An isoleucine just after the first residue of the chain marks this mostly helical site on the target, a transcriptional regulator HTH-type FeoC domain-containing protein from Pseudomonadota. The binder is a nanobody. All structures and outcomes here are computed predictions, plausible but untested by experiment.

Target sequence: MILSRVSAYLKQHRQASLLDMSIGLDTDAEALRGMLDVLQRKGRVHKLPSGTACGGGCNKCSSDTIELYAWAGPA

Starting nanobody: QWQLVESGGGLVQAGGSLRLSCTASGFTVRDYDMAWYRQTAGNEREWVAFINTDGDTDYAKSVKGRFTISRDNAKNTVYLQMNSLKPEDTAVYYCATFELTPTGGVRTHWGQGTPVTVSS

Predicted complex (target, then binder):
Amino acid sequence: MILSRVSAYLKQHRQASLLDMSIGLDTDAEALRGMLDVLQRKGRVHKLPSGTACGGGCNKCSSDTIELYAWAGPA
Amino acid sequence: QWQLVESGGGLVQAGGSLRLSCTASGFTVRDYDMAWYRQTAGNEREWVAFINTDGDTDYAKSVKGRFTISRDNAKNTVYLQMNSLKPEDTAVYYCATFELTPTGGVRTHWGQGTPVTVSS
Repeated sequence: MILSRVSAYLKQHRQASLLDMSIGLDTDAEALRGMLDVLQRKGRVHKLPSGTACGGGCNKCSSDTIELYAWAGPA
Repeated sequence: QWQLVESGGGLVQAGGSLRLSCTASGFTVRDYDMAWYRQTAGNEREWVAFINTDGDTDYAKSVKGRFTISRDNAKNTVYLQMNSLKPEDTAVYYCATFELTPTGGVRTHWGQGTPVTVSS
């Protein structure tokens, strides 16, 4: 099941960019975006706002165009 | 080899309806998650609808209540029924499926796309 693969990835990593997930799951970023939308509607993940580079002034944030997702499901 | 072939696109007036078909070969649609995406010029493909192997469906907010995804296992085909079409629904529509690799990766298979134009 594709949704369980994406869900498990984010549960493990807590936060990841779309690019990180594309590489880690070896799949198209465009396809992943759709799966993340489904998981978001189910309350498992949420997309961080565009331009959210860092969650509190962190130095590891990528460029302003990076799409970030956070785990929002059960622990 | 896995193939997906979309059909049913065309020109339709706003408020109209179309049904898109996606016929698969090389695999059985019953056993895999299936999805529809769409793409406008200059943009990446955006997700539209999803149906999992259990028959659970989900839709993008912009199409929910107007579009319905369904599966016909006997014909090895997935459909997208599009009602109450709007000019912003104009796009090339792609069918997709997701093959799980032995190493835990996901290979996405895309069709060639079928263009839909909604005139005002």

Residues are numbered sequentially along each chain, not by an antibody scheme. Every substitution is in the binder, and each variant is made from and compared with the reference, the best design so far.

Problem: Would p.Val106Ile hurt how this binder sticks to the target?

Solution: No, it is predicted to help. In CDR3, Val106 rests against target Ile2 and Thr27, while its backbone hydrogen-bonds to target Leu25 and Thr27. Isoleucine keeps all of this and adds packing against target Arg5, Leu25 and Met35. Its extra carbon probably fills a largely nonpolar hollow more completely. This variant becomes the reference.

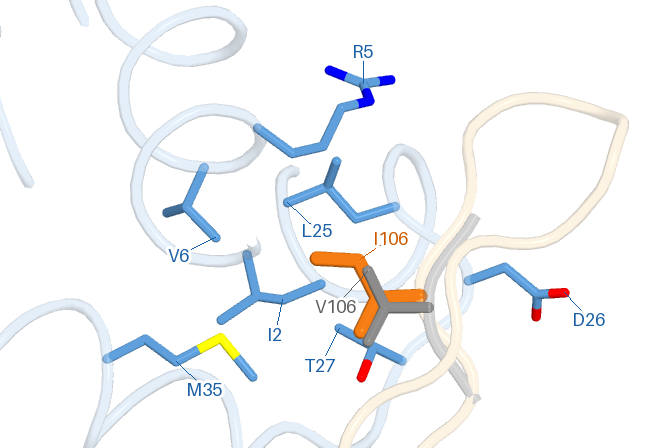
The p.Val106Ile substitution, old side chain gray and new orange, with target residues including Ile2, Leu25, Thr27 and Met35 in blue. These views use one predicted model apiece and draw its polar contacts as dashes; some don't hold up in repeat predictions, and the text doesn't count them.

Problem: Does p.Leu100Val + p.Gly105Val make the binder bind better?

Solution: No, predicted binding is far worse. In the reference CDR3, Leu100 lies against target Met1, Ile2 and Arg5, and Gly105 grazes target Leu25. The variant cannot be placed reliably on the target, so there are no new contacts to compare. Valine branches close to the backbone and may strain the loop, but neither substitution can be singled out.

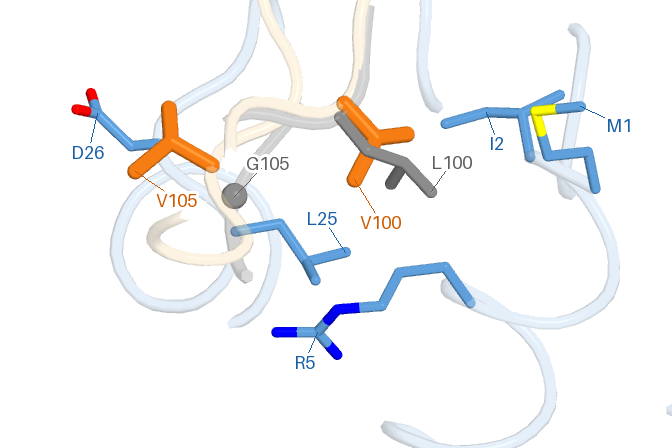
The p.Leu100Val + p.Gly105Val pair beside target Met1, Ile2, Arg5 and Leu25.

Problem: Estimate whether p.Phe98Ile + p.Gly104Thr improves, impairs or maintains binding.

Solution: It likely impairs binding severely. In CDR3, Phe98 contacts target Ile2 and Met35, and the Gly104 backbone hydrogen-bonds to target Arg5. No dependable complex emerges for the variant. Losing the ring could leave a gap, losing glycine could restrict the loop, or both.

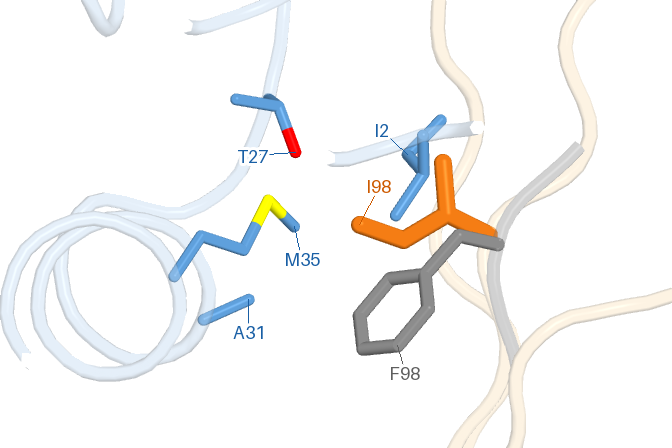
The p.Phe98Ile substitution overlaid on the reference pose, with target Ile2, Ala31 and Met35.

Problem: Would p.Phe50Tyr + p.Asp58Tyr weaken the binder's hold?

Solution: No, it is expected to strengthen it greatly. Both positions are in CDR2. Phe50 touches target Ile2, Leu3 and Val38, and Tyr50 keeps the last two. Asp58 forms a salt bridge with target Arg41, whereas Tyr58 lies against target Val38 and Lys42. Elsewhere, binder Asp33 loses its hydrogen bond and packing with target Ile2, and binder Lys64 no longer sits near the like charge of target Arg41.

A ring covering valine and the hydrocarbon stem of lysine may be worth more than an exposed salt bridge, though the gain belongs to the pair. Both tyrosines join Ile106 in the new reference.

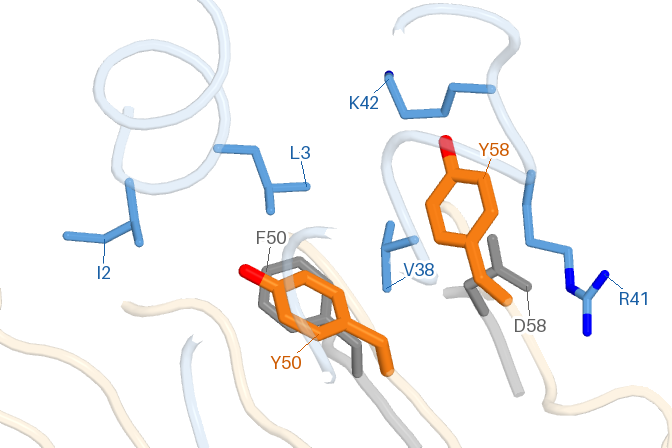
The p.Phe50Tyr + p.Asp58Tyr pair with target Leu3, Val38, Arg41 and Lys42.

Problem: Does p.Gly105Leu give tighter binding?

Solution: No, modelled binding stays about the same. Gly105 only brushes target Leu25 and Asp26, and leucine settles against both. The added contact brings no clear benefit, perhaps because it is offset by the loss of glycine's flexibility. The reference keeps Gly105.

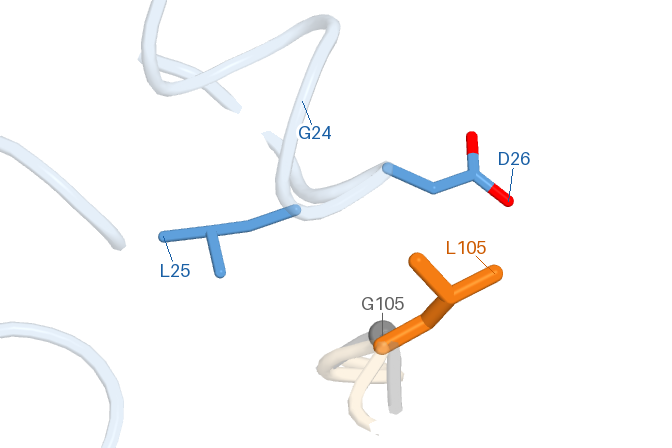
The p.Gly105Leu substitution beside target Gly24, Leu25 and Asp26.

Problem: Is p.Ile106Asp likely to improve, impair or maintain binding?

Solution: It is predicted to impair binding badly. Ile106 nestles among target Ile2, Thr27 and Met35, and with aspartate the model finds no convincing bound arrangement. Burying a carboxylate there would probably strip away its water without supplying adequate polar partners.

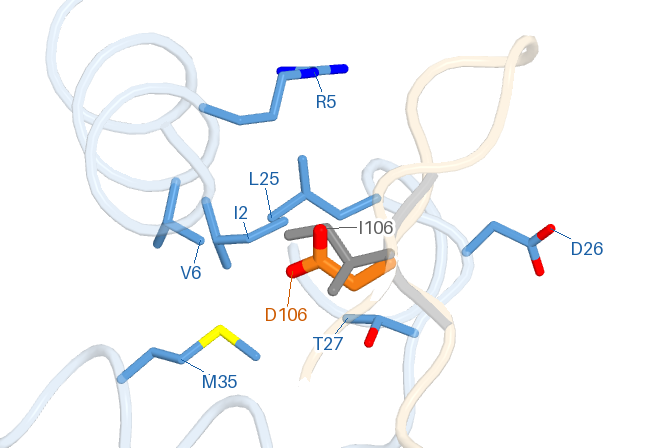
The p.Ile106Asp substitution overlaid on the reference pose, with target Ile2, Leu25, Thr27 and Met35.

Problem: Would p.Tyr50Arg + p.Gly104Asn hurt binding?

Solution: Yes, it is predicted to hurt a great deal. Tyr50 covers target Leu3 and Val38, and the Gly104 backbone bonds to target Arg5, but the variant's position is too uncertain to assign contacts. Arginine seems a poor match for that nonpolar patch, although asparagine may also disturb CDR3.

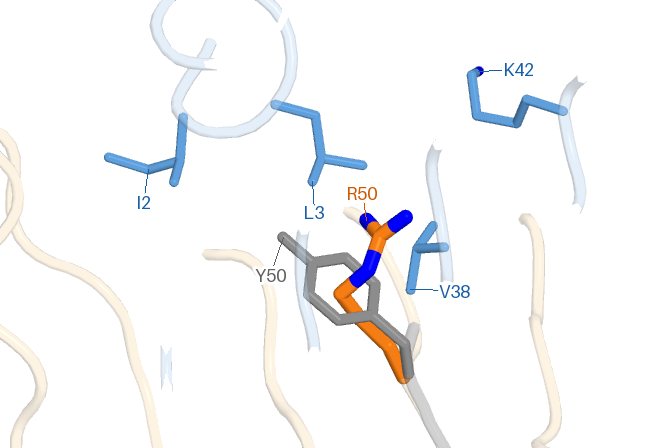
The p.Tyr50Arg substitution overlaid on the reference pose, with target Leu3, Val38 and Lys42.

Problem: Does the binder hold the target better with p.Ile106Glu?

Solution: No, computed binding is much weaker. Glutamate replaces the side chain that meets target Ile2, Thr27 and Met35, and no trustworthy pose results. It reaches farther than aspartate yet also fares badly, which suggests that charge matters more here than length.

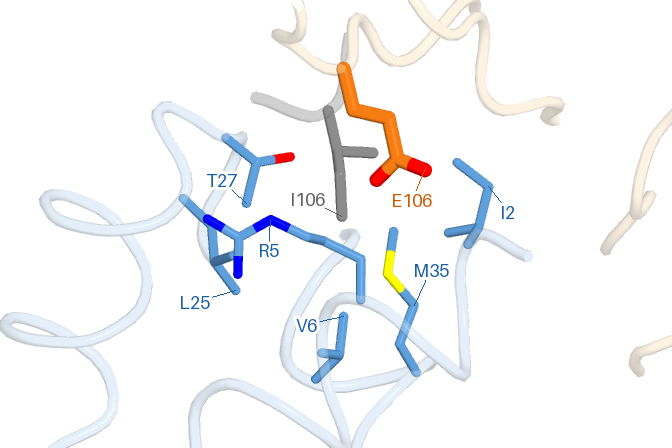
The p.Ile106Glu substitution overlaid on the reference pose, with target Ile2, Val6, Thr27 and Met35.

Problem: Estimate whether p.Glu99Lys + p.Ile106Phe strengthens, weakens or preserves binding.

Solution: It likely weakens binding sharply. In CDR3, Glu99 skims target Ile2, while Lys99 has no lasting contact. Phe106 retains isoleucine's packing and backbone bonds and also reaches target Val6 and Leu25. Binder Arg107 gains a salt bridge with target Asp26, but binder Trp110 leaves target Ala31, and binder Lys64 again approaches target Arg41.

These contacts do not readily explain so large a loss. The ring may crowd the hollow, or the charge reversal may be costly.

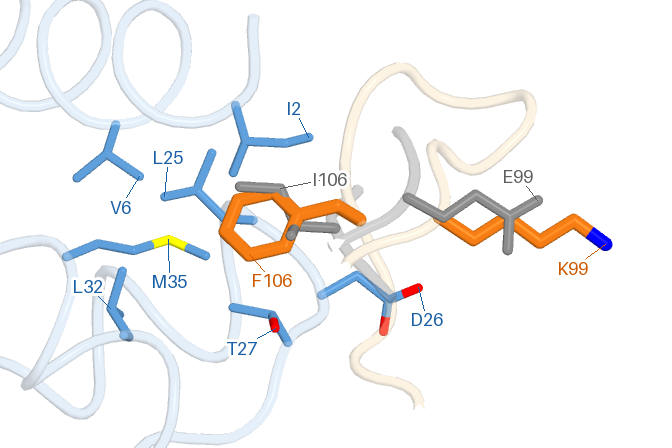
The p.Glu99Lys + p.Ile106Phe pair with target Ile2, Val6, Leu25 and Met35.

Problem: Would p.Gly105Ala + p.Ile106Arg loosen the binder's grip?

Solution: Yes, a large loss is predicted. The reference has light contact from Gly105 to target Leu25 and Asp26, and packing from Ile106 on target Ile2, Thr27 and Met35. The variant has no well-defined placement. Since position 105 tolerates leucine and position 106 fares badly with other charges, arginine is the likelier cause, though it is not tested alone.

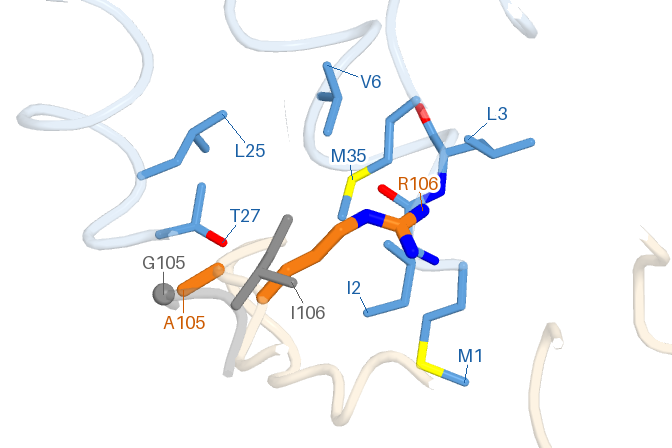
The p.Gly105Ala + p.Ile106Arg pair overlaid on the reference pose, with target Ile2, Leu25, Thr27 and Met35.

Problem: Does p.Tyr59Trp increase binding?

Solution: No, predicted binding is essentially unchanged. This CDR2 position hydrogen-bonds to target Arg41 through its backbone, which tryptophan does too, so the choice of ring probably matters little. Neighboring binder Tyr58 gains a hydrogen bond to target Lys42 without evident benefit. Tyr59 stays.

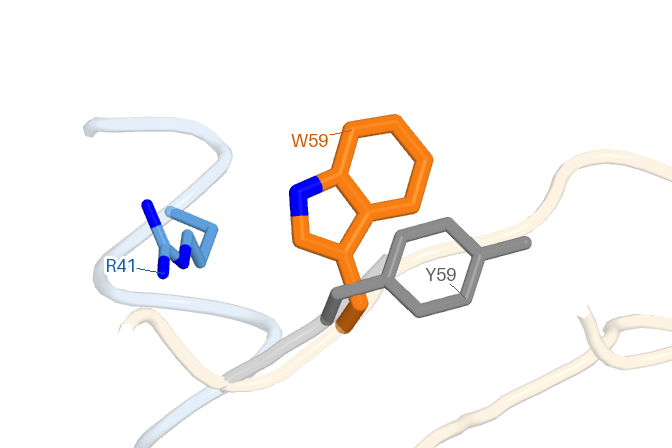
The p.Tyr59Trp substitution beside target Arg41.

Problem: Should p.Tyr50Arg + p.Gly105Ser improve, impair or maintain binding?

Solution: It is expected to impair binding heavily. The pair replaces the ring lying on target Leu3 and Val38 and the glycine beside target Leu25 and Asp26, and the model cannot settle on a complex. Both variants carrying Arg50 fare badly, which casts suspicion on it, but each has a second substitution.

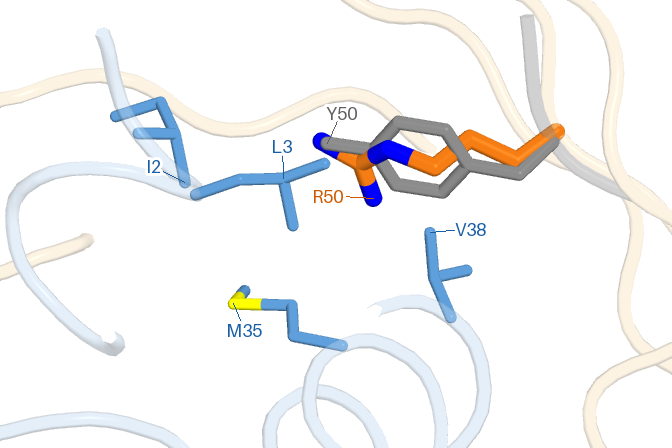
The p.Tyr50Arg substitution overlaid on the reference pose, with target Leu3, Met35 and Val38.

Problem: Would p.Tyr50Phe + p.Phe98Tyr hurt how the binder sticks?

Solution: Yes, it is predicted to hurt. Position 50 still meets target Leu3 and Val38, and position 98 still meets target Ile2 and Met35. Binder Asp33 regains contact with target Ile2, while binder Trp110 loses its hydrogen bond to target Asp28. A hydroxyl may be useful at 50 or unwelcome in the nonpolar surroundings of 98, and this pair cannot distinguish the two.

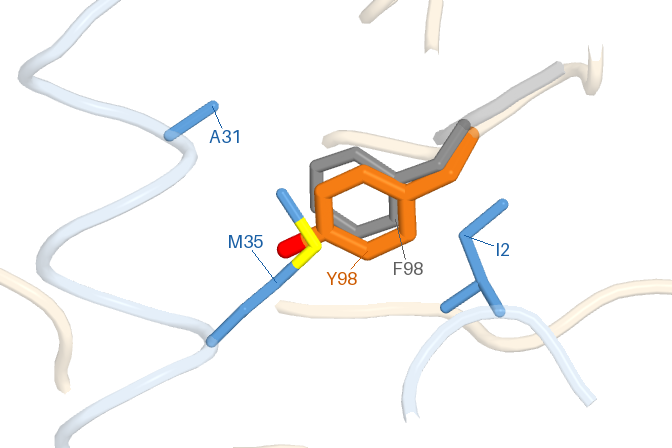
The p.Phe98Tyr substitution with target Ile2, Ala31 and Met35.

Problem: Does p.Leu100Ala make for a better binder?

Solution: No, binding is predicted to stay about level. Leu100 leans on target Ile2 and Arg5, which alanine scarcely reaches. Target Arg5 exchanges its hydrogen bond to the backbone of binder Gly104 for bonds to those of Thr101 and Gly105, possibly compensating for the lost packing. The reference retains Leu100.

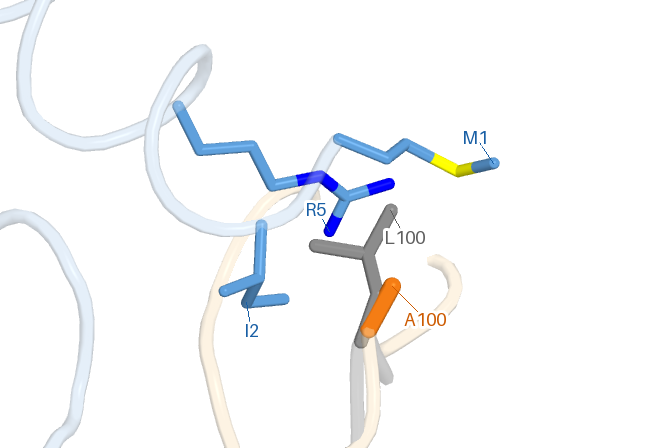
The p.Leu100Ala substitution beside target Met1, Ile2 and Arg5.

Problem: Estimate whether p.Thr101Arg improves, impairs or maintains binding.

Solution: It likely maintains binding. Neither threonine nor arginine makes persistent contact with the target from this CDR3 position, so the new charge presumably remains in water. The substitution is not carried forward.

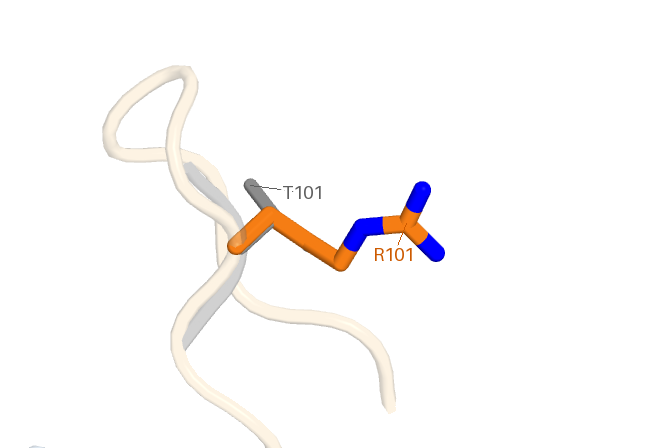
The p.Thr101Arg substitution, with no target residue near enough to draw.

Problem: Would p.Tyr50Ile harm binding?

Solution: Yes, the predicted harm is large. Tyrosine spans target Leu3 and Val38, whereas isoleucine only grazes Val38. Packing also disappears between binder Tyr37 and target Gly34, binder Tyr58 and target Lys42, and binder Trp110 and target Ala31. Being nonpolar is apparently insufficient, and a broad ring here may help seat the whole binding face.

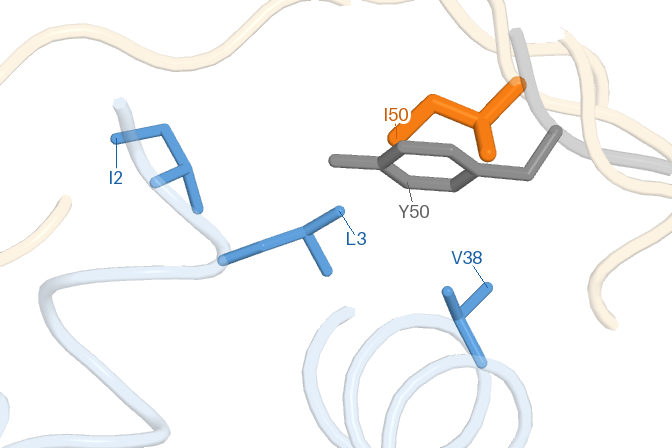
The p.Tyr50Ile substitution with target Ile2, Leu3 and Val38.

Problem: Does p.Phe98Glu make the binder bind better?

Solution: No, modelled binding is far worse. Phe98 presses against target Ile2 and Met35, and the glutamate variant yields no credible pose. Exchanging a ring for a carboxylate probably both removes packing and puts a charge against side chains that cannot stabilize it.

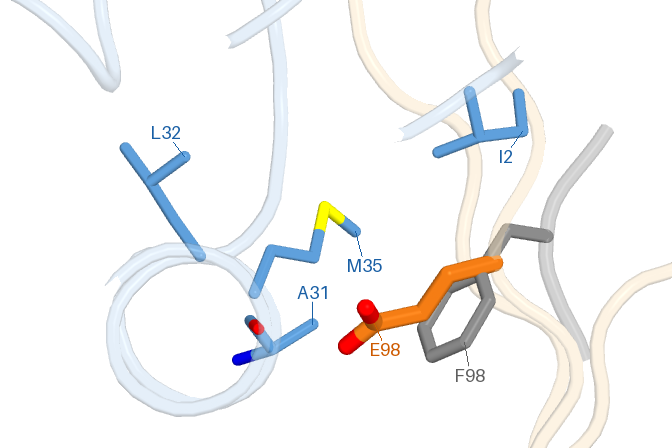
The p.Phe98Glu substitution overlaid on the reference pose, with target Ile2, Ala31, Leu32 and Met35.

The best design overall carries p.Phe50Tyr + p.Asp58Tyr + p.Val106Ile. It has a confidently modelled interface and is predicted to bind far better than the starting nanobody.

Final sequence: QWQLVESGGGLVQAGGSLRLSCTASGFTVRDYDMAWYRQTAGNEREWVAYINTDGDTYYAKSVKGRFTISRDNAKNTVYLQMNSLKPEDTAVYYCATFELTPTGGIRTHWGQGTPVTVSS

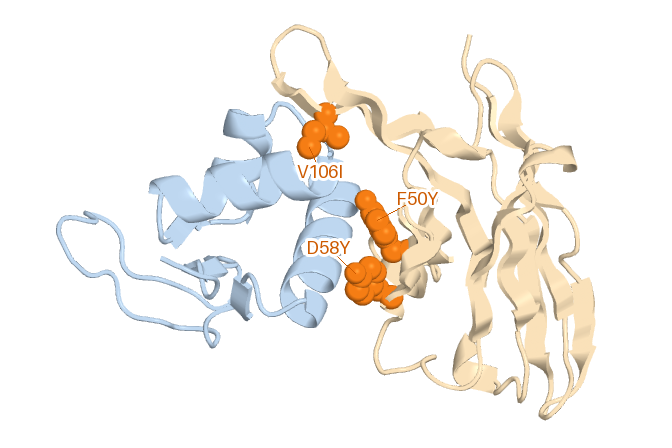
The whole final complex, target pale blue and binder pale orange, with the side chains that differ from the start as orange spheres.

For this target, the predictions favor well-fitted, uncharged side chains over its Ile2, Leu3, Met35 and Val38. In binder CDR3, that means phenylalanine at 98 and isoleucine at 106, whose backbone also bonds to target Leu25 and Thr27. In CDR2, it means an aromatic ring at 50, best as tyrosine together with Tyr58, which extends the cover to target Lys42.

The modelled framework completes the interface. Binder Tyr37, Trp47 and Trp110 lie along the target helix from Ala31 to Val38, and binder Glu44 and Arg45 form salt bridges with target Arg33 and Glu30, respectively, though no variant tests these positions. Binder positions 59, 100, 101 and 105 each tolerate the one substitution tried alone, without gain. Gly104 changes only in pairs that fare badly, so keeping it is prudent.

The predictions argue against acidic residues at 98 and 106, against isoleucine at 50 and, less directly, against arginine at 50 or 106. They also caution against choosing a bulkier side chain merely because it touches more of the target.